# Designing a minibinder for the DUF222 domain-containing protein of Williamsia sp. Leaf354

Target sequence: MDAGSVGLLTDHVAAPVNALLGNMVHAAAGQAFLEWMRYRDAGELHRQLVVPHETSDRRTFDATMQCAARIAVTHSISQGAAERIVDTAIALRDRLPKVAECLRDGKLAPRYVRLIVERTDLVLDRENS

Starting binder: MESDEFLGLSPEEALEVLEIILDEIKEVYLNGVKRIIEDSEDEDEEEVKEELKESYEAYKKIVKELVSIFYKIFF

Structure prediction before any mutation:
Amino acid sequence: MDAGSVGLLTDHVAAPVNALLGNMVHAAAGQAFLEWMRYRDAGELHRQLVVPHETSDRRTFDATMQCAARIAVTHSISQGAAERIVDTAIALRDRLPKVAECLRDGKLAPRYVRLIVERTDLVLDRENS
Amino acid sequence: MESDEFLGLSPEEALEVLEIILDEIKEVYLNGVKRIIEDSEDEDEEEVKEELKESYEAYKKIVKELVSIFYKIFF
Repeated sequence: MDAGSVGLLTDHVAAPVNALLGNMVHAAAGQAFLEWMRYRDAGELHRQLVVPHETSDRRTFDATMQCAARIAVTHSISQGAAERIVDTAIALRDRLPKVAECLRDGKLAPRYVRLIVERTDLVLDRENS
Repeated sequence: MESDEFLGLSPEEALEVLEIILDEIKEVYLNGVKRIIEDSEDEDEEEVKEELKESYEAYKKIVKELVSIFYKIFF
């Protein structure tokens, strides 16, 4: 009898190694899906708050900053962090929708997706800003 | 620590995802090139050439980086 089994508080057999490894992979894929959901919703929030004000580049910029400000307050994060969320969401929505699908499907880690977004900014995807 | 992983995919599955990613990045690059050319009507020729070169070099760096990450994970 293995009284020292961690994660099993029953005095019975510890979970099989392959089941634990499988659960960890599934959890990572779930985290990817949840991050996609955040970007999907941030992109839709941006669309709702910005489209009514796309009468000039300055108004578009101001509305985008207000979108980020609302995220910052709601999430208790810095304005800069909120702006990065919005920028990532826009990139995935407008120029990297297939990468977004890979994130949604749990095939890519969120940090890898953010790397792709960041690097493609350097290729000069101006998005007509 | 940053993690650039394919979340439990087999090498074959990860390659399919890499191909999707690289194809989409190529589209971003080509659209950027098209925009540079379209916007160049009033710009200095040497500035346009430098923008095109910078875009190409950035594109090459991304492709090399992503392929290198894939290689390090699976080889």

All structures and binding effects described here come from computational prediction, not laboratory measurement.

## E24L/E65Y

Q: Binder E24, in helix 1, hydrogen-bonds to the target backbone at K98 and V99; E65, in helix 2, forms a salt bridge with target R119. True or false: against the reference (the best design so far, initially the starting binder), E24L/E65Y alters binding very little.

A: False; predicted binding deteriorates sharply, and the variant cannot be placed reliably. Losing both carboxylates may remove polar anchors.

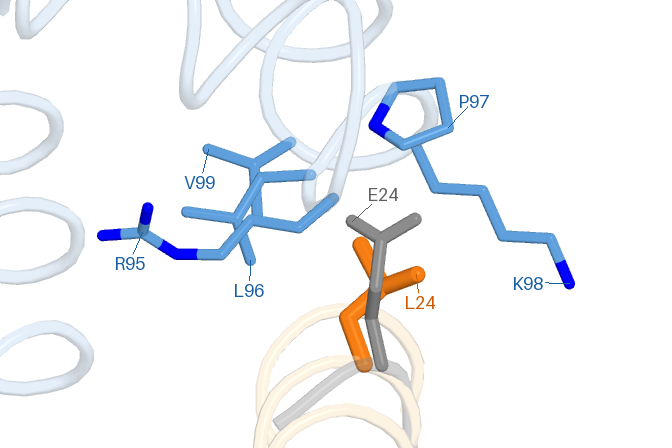
E24L overlaid on the reference pose, with the old side chain gray, the new one orange and target R95 to V99 blue. The close-ups each come from a single predicted structure, whose polar contacts are dashed; a bond that most other predictions lack is treated as absent in the text.

## E5L/L66Y

Q: Binder loop residue E5 shares a backbone hydrogen bond with target A109; L66, in helix 2, rests against target Y112 and I116. If the reference acquires E5L/L66Y, which way would binding move?

A: Steeply downward, the model predicts. L5 keeps the bond and takes over target L108 and Y112 from binder F6, while Y66 meets target L115 and bonds to the I116 backbone. Tyrosine may be too bulky here despite these contacts.

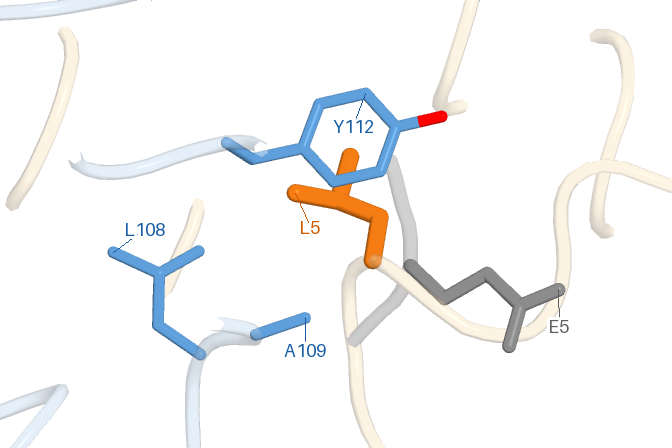
E5L beside target L108, A109 and Y112.

## I21Y/Y59V

Q: Binder I21, in helix 1, nestles against target V99, L108 and I116; Y59, in helix 2, grazes target V123. Does the I21Y/Y59V variant retain less affinity than the reference?

A: No, predicted affinity is about the same, and the reference stays. Y21 gives up target V99 but hydrogen-bonds to Y112, possibly an even trade.

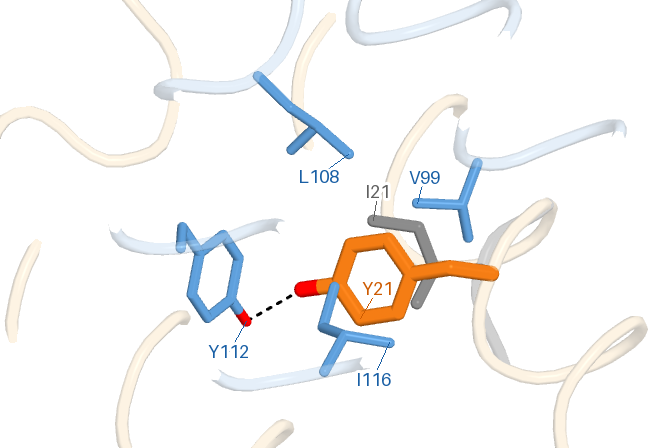
I21Y among target V99, L108, Y112 and I116.

## L9F/S55F

Q: Binder loop residue L9 contacts target K107; S55, in helix 2, brushes target V123. In the model, does L9F/S55F tighten or loosen the complex?

A: It loosens the modelled complex. F9 keeps target K107 and F55 settles against V123, but binder L7 loses target G106 and K107. The added bulk may unseat the loop.

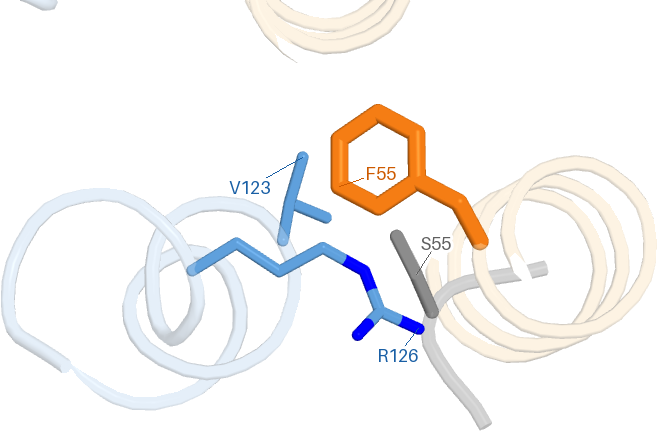
S55F near target V123 and R126.

## L7R/E24R

Q: Binder loop residue L7 lies along target G106 to A109, and binder E24 bonds to the target backbone at K98 and V99. Any binding penalty from L7R/E24R?

A: Yes, a large predicted penalty, with no dependable bound arrangement. Arginine cannot accept hydrogen bonds as glutamate does, and the new positive charges may be repelled by target K98 and K107.

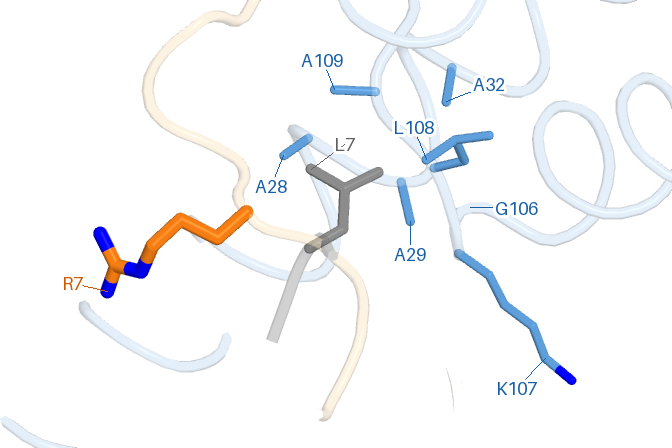
L7R with target A28, A29, A32 and G106 to A109.

## I20M/I21F

Q: In binder helix 1, I20 skims target K98 and C102, while I21 meets target V99, L108 and I116. Could I20M/I21F weaken the interaction?

A: Yes, it is predicted to weaken greatly, leaving the binder's placement uncertain. Ring size alone is a poor explanation, since the variant carrying Y21 is tolerated.

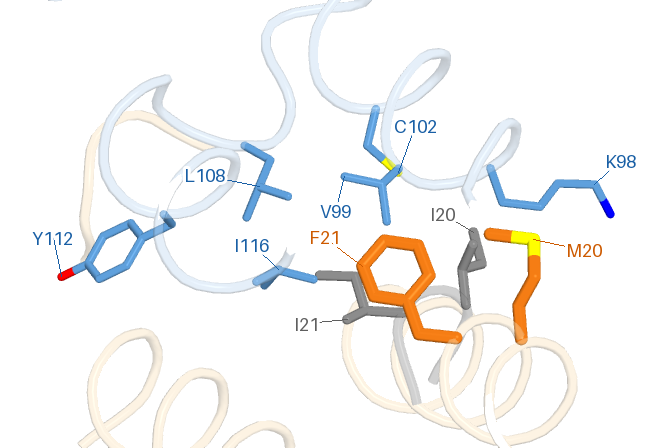
I20M and I21F near target K98, V99, C102, L108, Y112 and I116.

## E5L/D39E

Q: Binder E5 bonds to target A109 through its backbone; D39, in helix 1, has no lasting target contact. True or false: E5L/D39E alters binding very little.

A: True, as predicted here, so the reference stays. L5 again keeps the bond and replaces binder F6 against target L108 and Y112. This points to L66Y as the likelier cause of the E5L/L66Y loss.

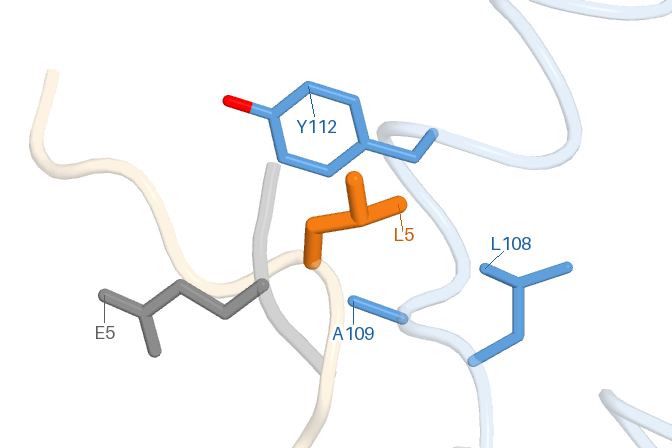
E5L with target L108, A109 and Y112.

## D4N/V48T

Q: Binder loop residue D4 grazes target Y112; V48, in helix 2, makes no regular contact. If the reference acquires D4N/V48T, which way would binding move?

A: Probably nowhere; computed binding stays flat and neither change is kept. N4 only brushes target A109 and T48 stays unengaged, suggesting both are peripheral.

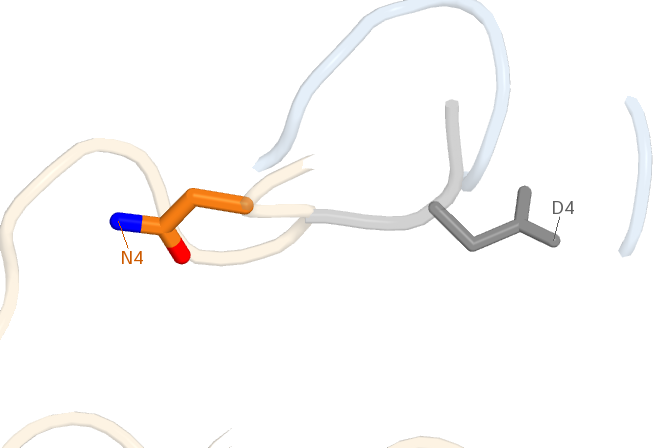
D4N, with the reference overlaid on the variant's pose and no target residue close enough to show.

## V17P/L66F

Q: Binder V17, in helix 1, touches target K107 and L108; binder L66 touches target Y112 and I116. Does the V17P/L66F variant retain less affinity?

A: Yes, it is predicted to retain less. P17 keeps only target L108; F66 adds target L115 and R119, while binder I25 loses target I116 and T120. Proline may distort the helix, or the ring may crowd the interface.

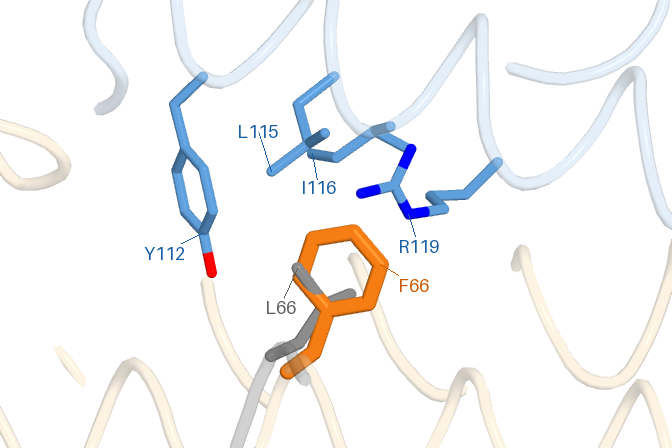
L66F against target Y112, L115, I116 and R119.

## L7I/G32K

Q: Binder L7 follows the target loop from G106 to A109; G32, in helix 1, scarcely reaches target L124. Does L7I/G32K tighten or loosen the complex?

A: It tightens the modelled complex and becomes the reference. I7 adds target A28 and A29 and a backbone hydrogen bond with K107. K32 lies against target L124 and bonds to its backbone. Isoleucine's branching may favor an extended loop, and lysine offers reach that glycine lacks; either could contribute.

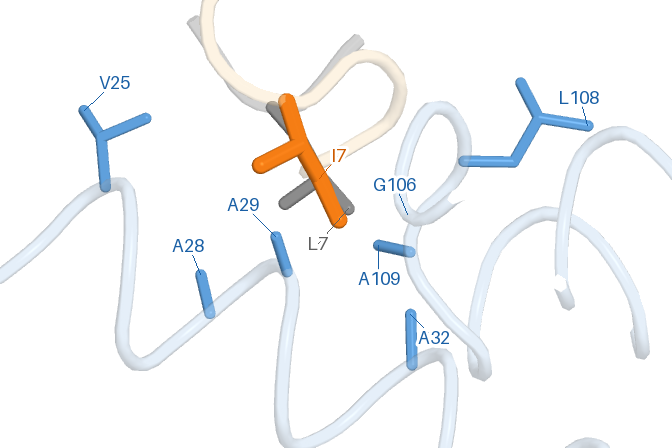
L7I among target V25, A28, A29, A32, G106, L108 and A109.

## F6S/S55A

Q: Binder loop residue F6 covers target L108 and Y112; binder S55 lightly touches target V123. Any binding penalty from F6S/S55A?

A: Yes, a predicted penalty. S6 disengages, and binder E5 and I7 lose their backbone bonds to the target, while A55 still brushes V123. The aromatic ring probably helps seat the loop.

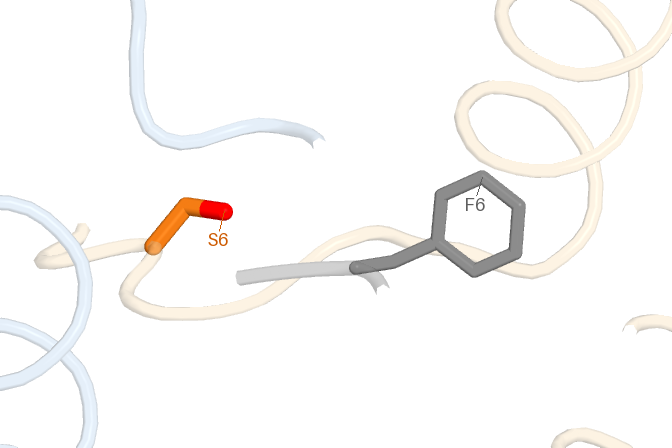
F6S, with the reference overlaid on the variant's pose and no target residue near enough to draw.

## L18A/I21L

Q: In binder helix 1, L18 grazes target Y112, and I21 now rests on target L108 and I116. Could L18A/I21L weaken the interaction?

A: Yes, the expected weakening is severe. L21 keeps both partners and adds target V99, but A18 makes no lasting contact and binder Y29 loses target V123. These modest shifts do not explain so large a drop.

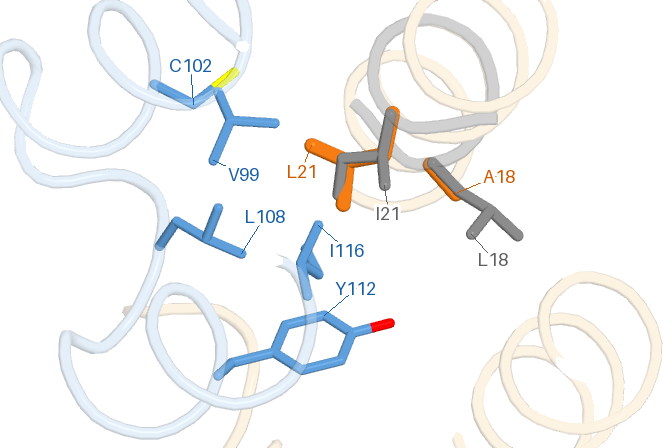
L18A and I21L near target V99, C102, L108, Y112 and I116.

## D4N/I62F

Q: Binder D4 skims target A109 and Y112; I62, in helix 2, sits against target R119 and V123. True or false: D4N/I62F alters binding very little.

A: False; predicted binding deteriorates. F62 trades target V123 for I116, and binder A58 also loses V123. Given the earlier tolerance of D4N, the larger ring is the likelier cause.

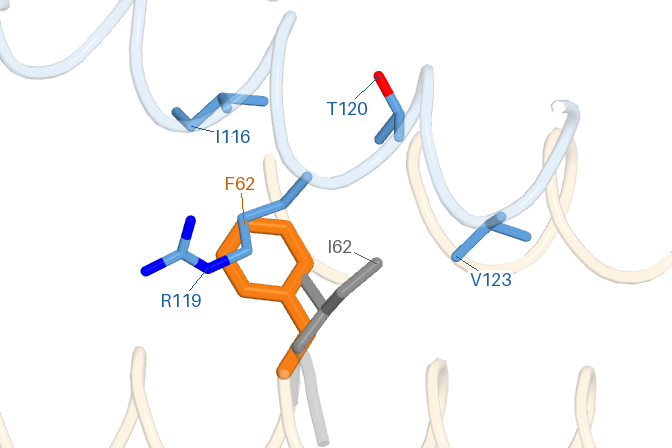
I62F beside target I116, R119, T120 and V123.

## E54K/I73S

Q: Binder E54 and I73, both in helix 2, have no persistent target contacts. If the reference acquires E54K/I73S, which way would binding move?

A: Upward, the model predicts, and this variant becomes the reference. K54 forms a salt bridge with target D125, and binder S55 gains a hydrogen bond to the target V123 backbone. S73 stays unengaged, so charge pairing is the plausible explanation, though neither change is tested alone.

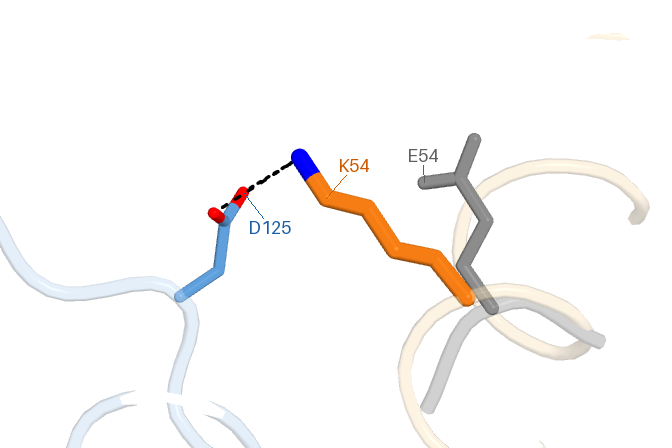
E54K with target D125.

## Y29M/Y59M

Q: Binder Y29, in helix 1, leans on target V123, which binder Y59 only brushes. Does the Y29M/Y59M variant retain less affinity?

A: Yes, computed affinity falls. M29 hardly reaches V123, M59 disengages, and the bonds just gained by binder K54 and S55 disappear. One or both rings may brace this end of the interface.

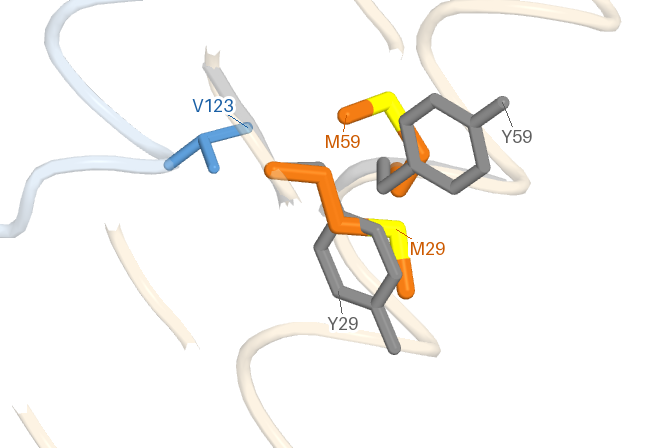
Y29M and Y59M around target V123.

## V17S/L18I

Q: In binder helix 1, V17 contacts target L108 and L18 skims target Y112. Does V17S/L18I tighten or loosen the complex?

A: It loosens the modelled complex. S17 leaves target L108 and merely grazes K107, while I18 still skims Y112. Small, polar serine probably covers the target leucine poorly.

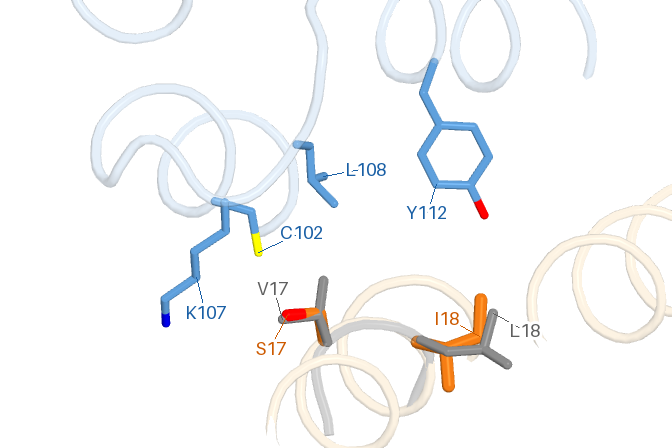
V17S and L18I near target C102, K107, L108 and Y112.

## D4V/L66S

Q: Binder D4 brushes target A109 and R111; binder L66 lies against target Y112 and I116. Any binding penalty from D4V/L66S?

A: None predicted, and no bonus either, so the reference stays. V4 remains peripheral, while S66 hydrogen-bonds to target Y112 and binder I20 and I21 gain contacts. These may offset the lost leucine packing.

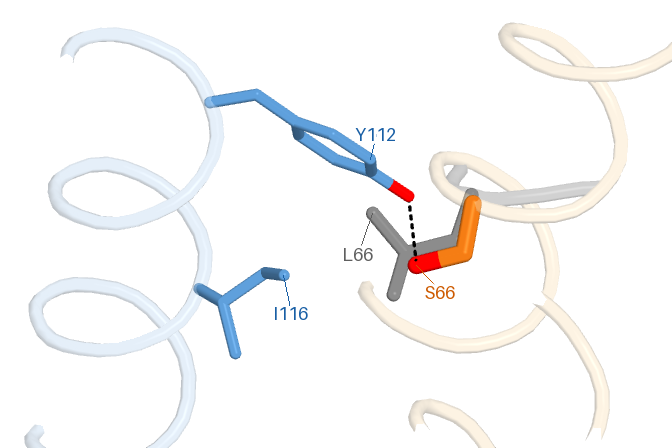
L66S beside target Y112 and I116.

## K32H/A58K

Q: Binder K32 bonds to the target L124 backbone; A58, in helix 2, touches target L122 and V123. Could K32H/A58K weaken the interaction?

A: Unlikely; it is predicted to stay similar, and neither change is kept. H32 shifts to target L122, losing the bond, while K58 bonds to the target D121 backbone. One bond may compensate for the other.

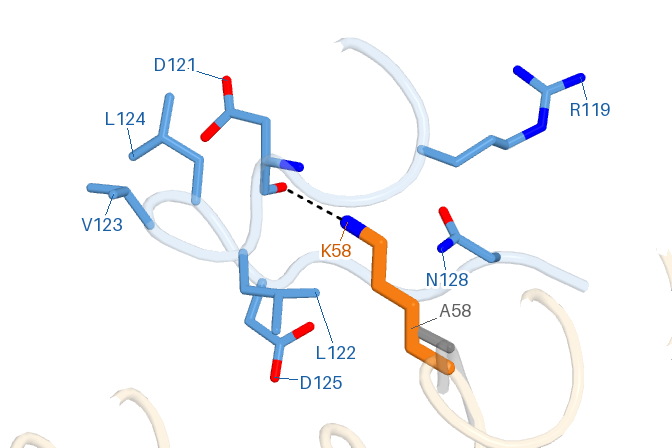
A58K near target R119, D121 to D125 and N128.

## E5I/I20Q

Q: Binder E5 bonds to target A109 and now touches Y112; binder I20 grazes target K98 and C102. True or false: E5I/I20Q alters binding very little.

A: False; predicted binding deteriorates. I5 keeps both interactions and Q20 settles against target K98, so the contacts leave the loss unexplained.

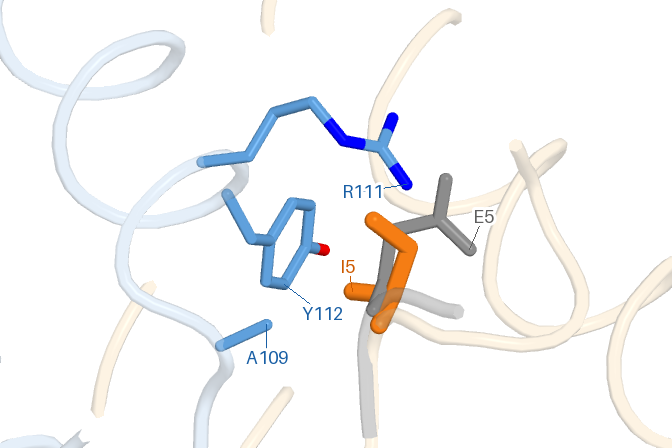
E5I with target A109, R111 and Y112.

## The final design

The best design carries L7I/G32K/E54K/I73S and is predicted to bind far better than the starting binder.

Final sequence: MESDEFIGLSPEEALEVLEIILDEIKEVYLNKVKRIIEDSEDEDEEEVKEELKKSYEAYKKIVKELVSIFYKSFF

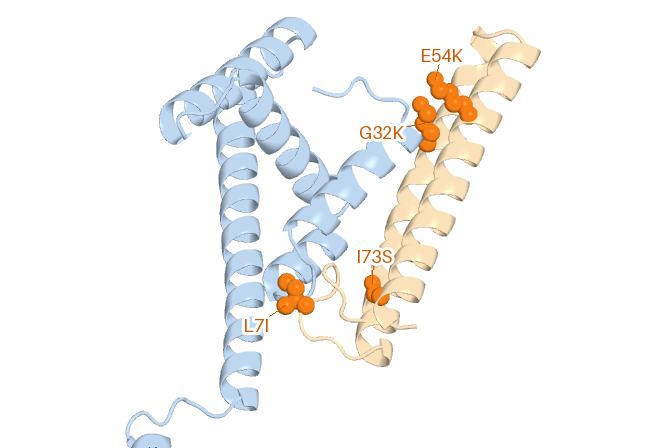
The final complex, with the target pale blue, the binder pale orange and the side chains of L7I/G32K/E54K/I73S as orange spheres.

## What this target wants from a binder

The predictions favor a binder loop whose residues 5 and 7 pair backbone to backbone with target A109 and K107, supported by an aromatic F6 and a branched I7. Nonpolar binder V17, I21 and I25 cover target V99, L108 and I116. Binder E24 offers a carboxylate to the target backbone at K98 and V99; both variants replacing it fare very poorly, though each carries a second change.

Farther along, the predictions favor binder Y29 against target V123, a compact I62, and complementary charges: binder E65 with target R119, and binder K54 with target D125. Binder K32 reaches the target L124 backbone, although that bond appears replaceable.

The paired changes suggest avoiding rings at binder positions 62 and 66, serine at 6, serine or proline at 17, and arginine at 7 or 24. Positions 18, 20 and 21 call for caution even with conservative changes, and extra contacts alone do not ensure better predicted binding.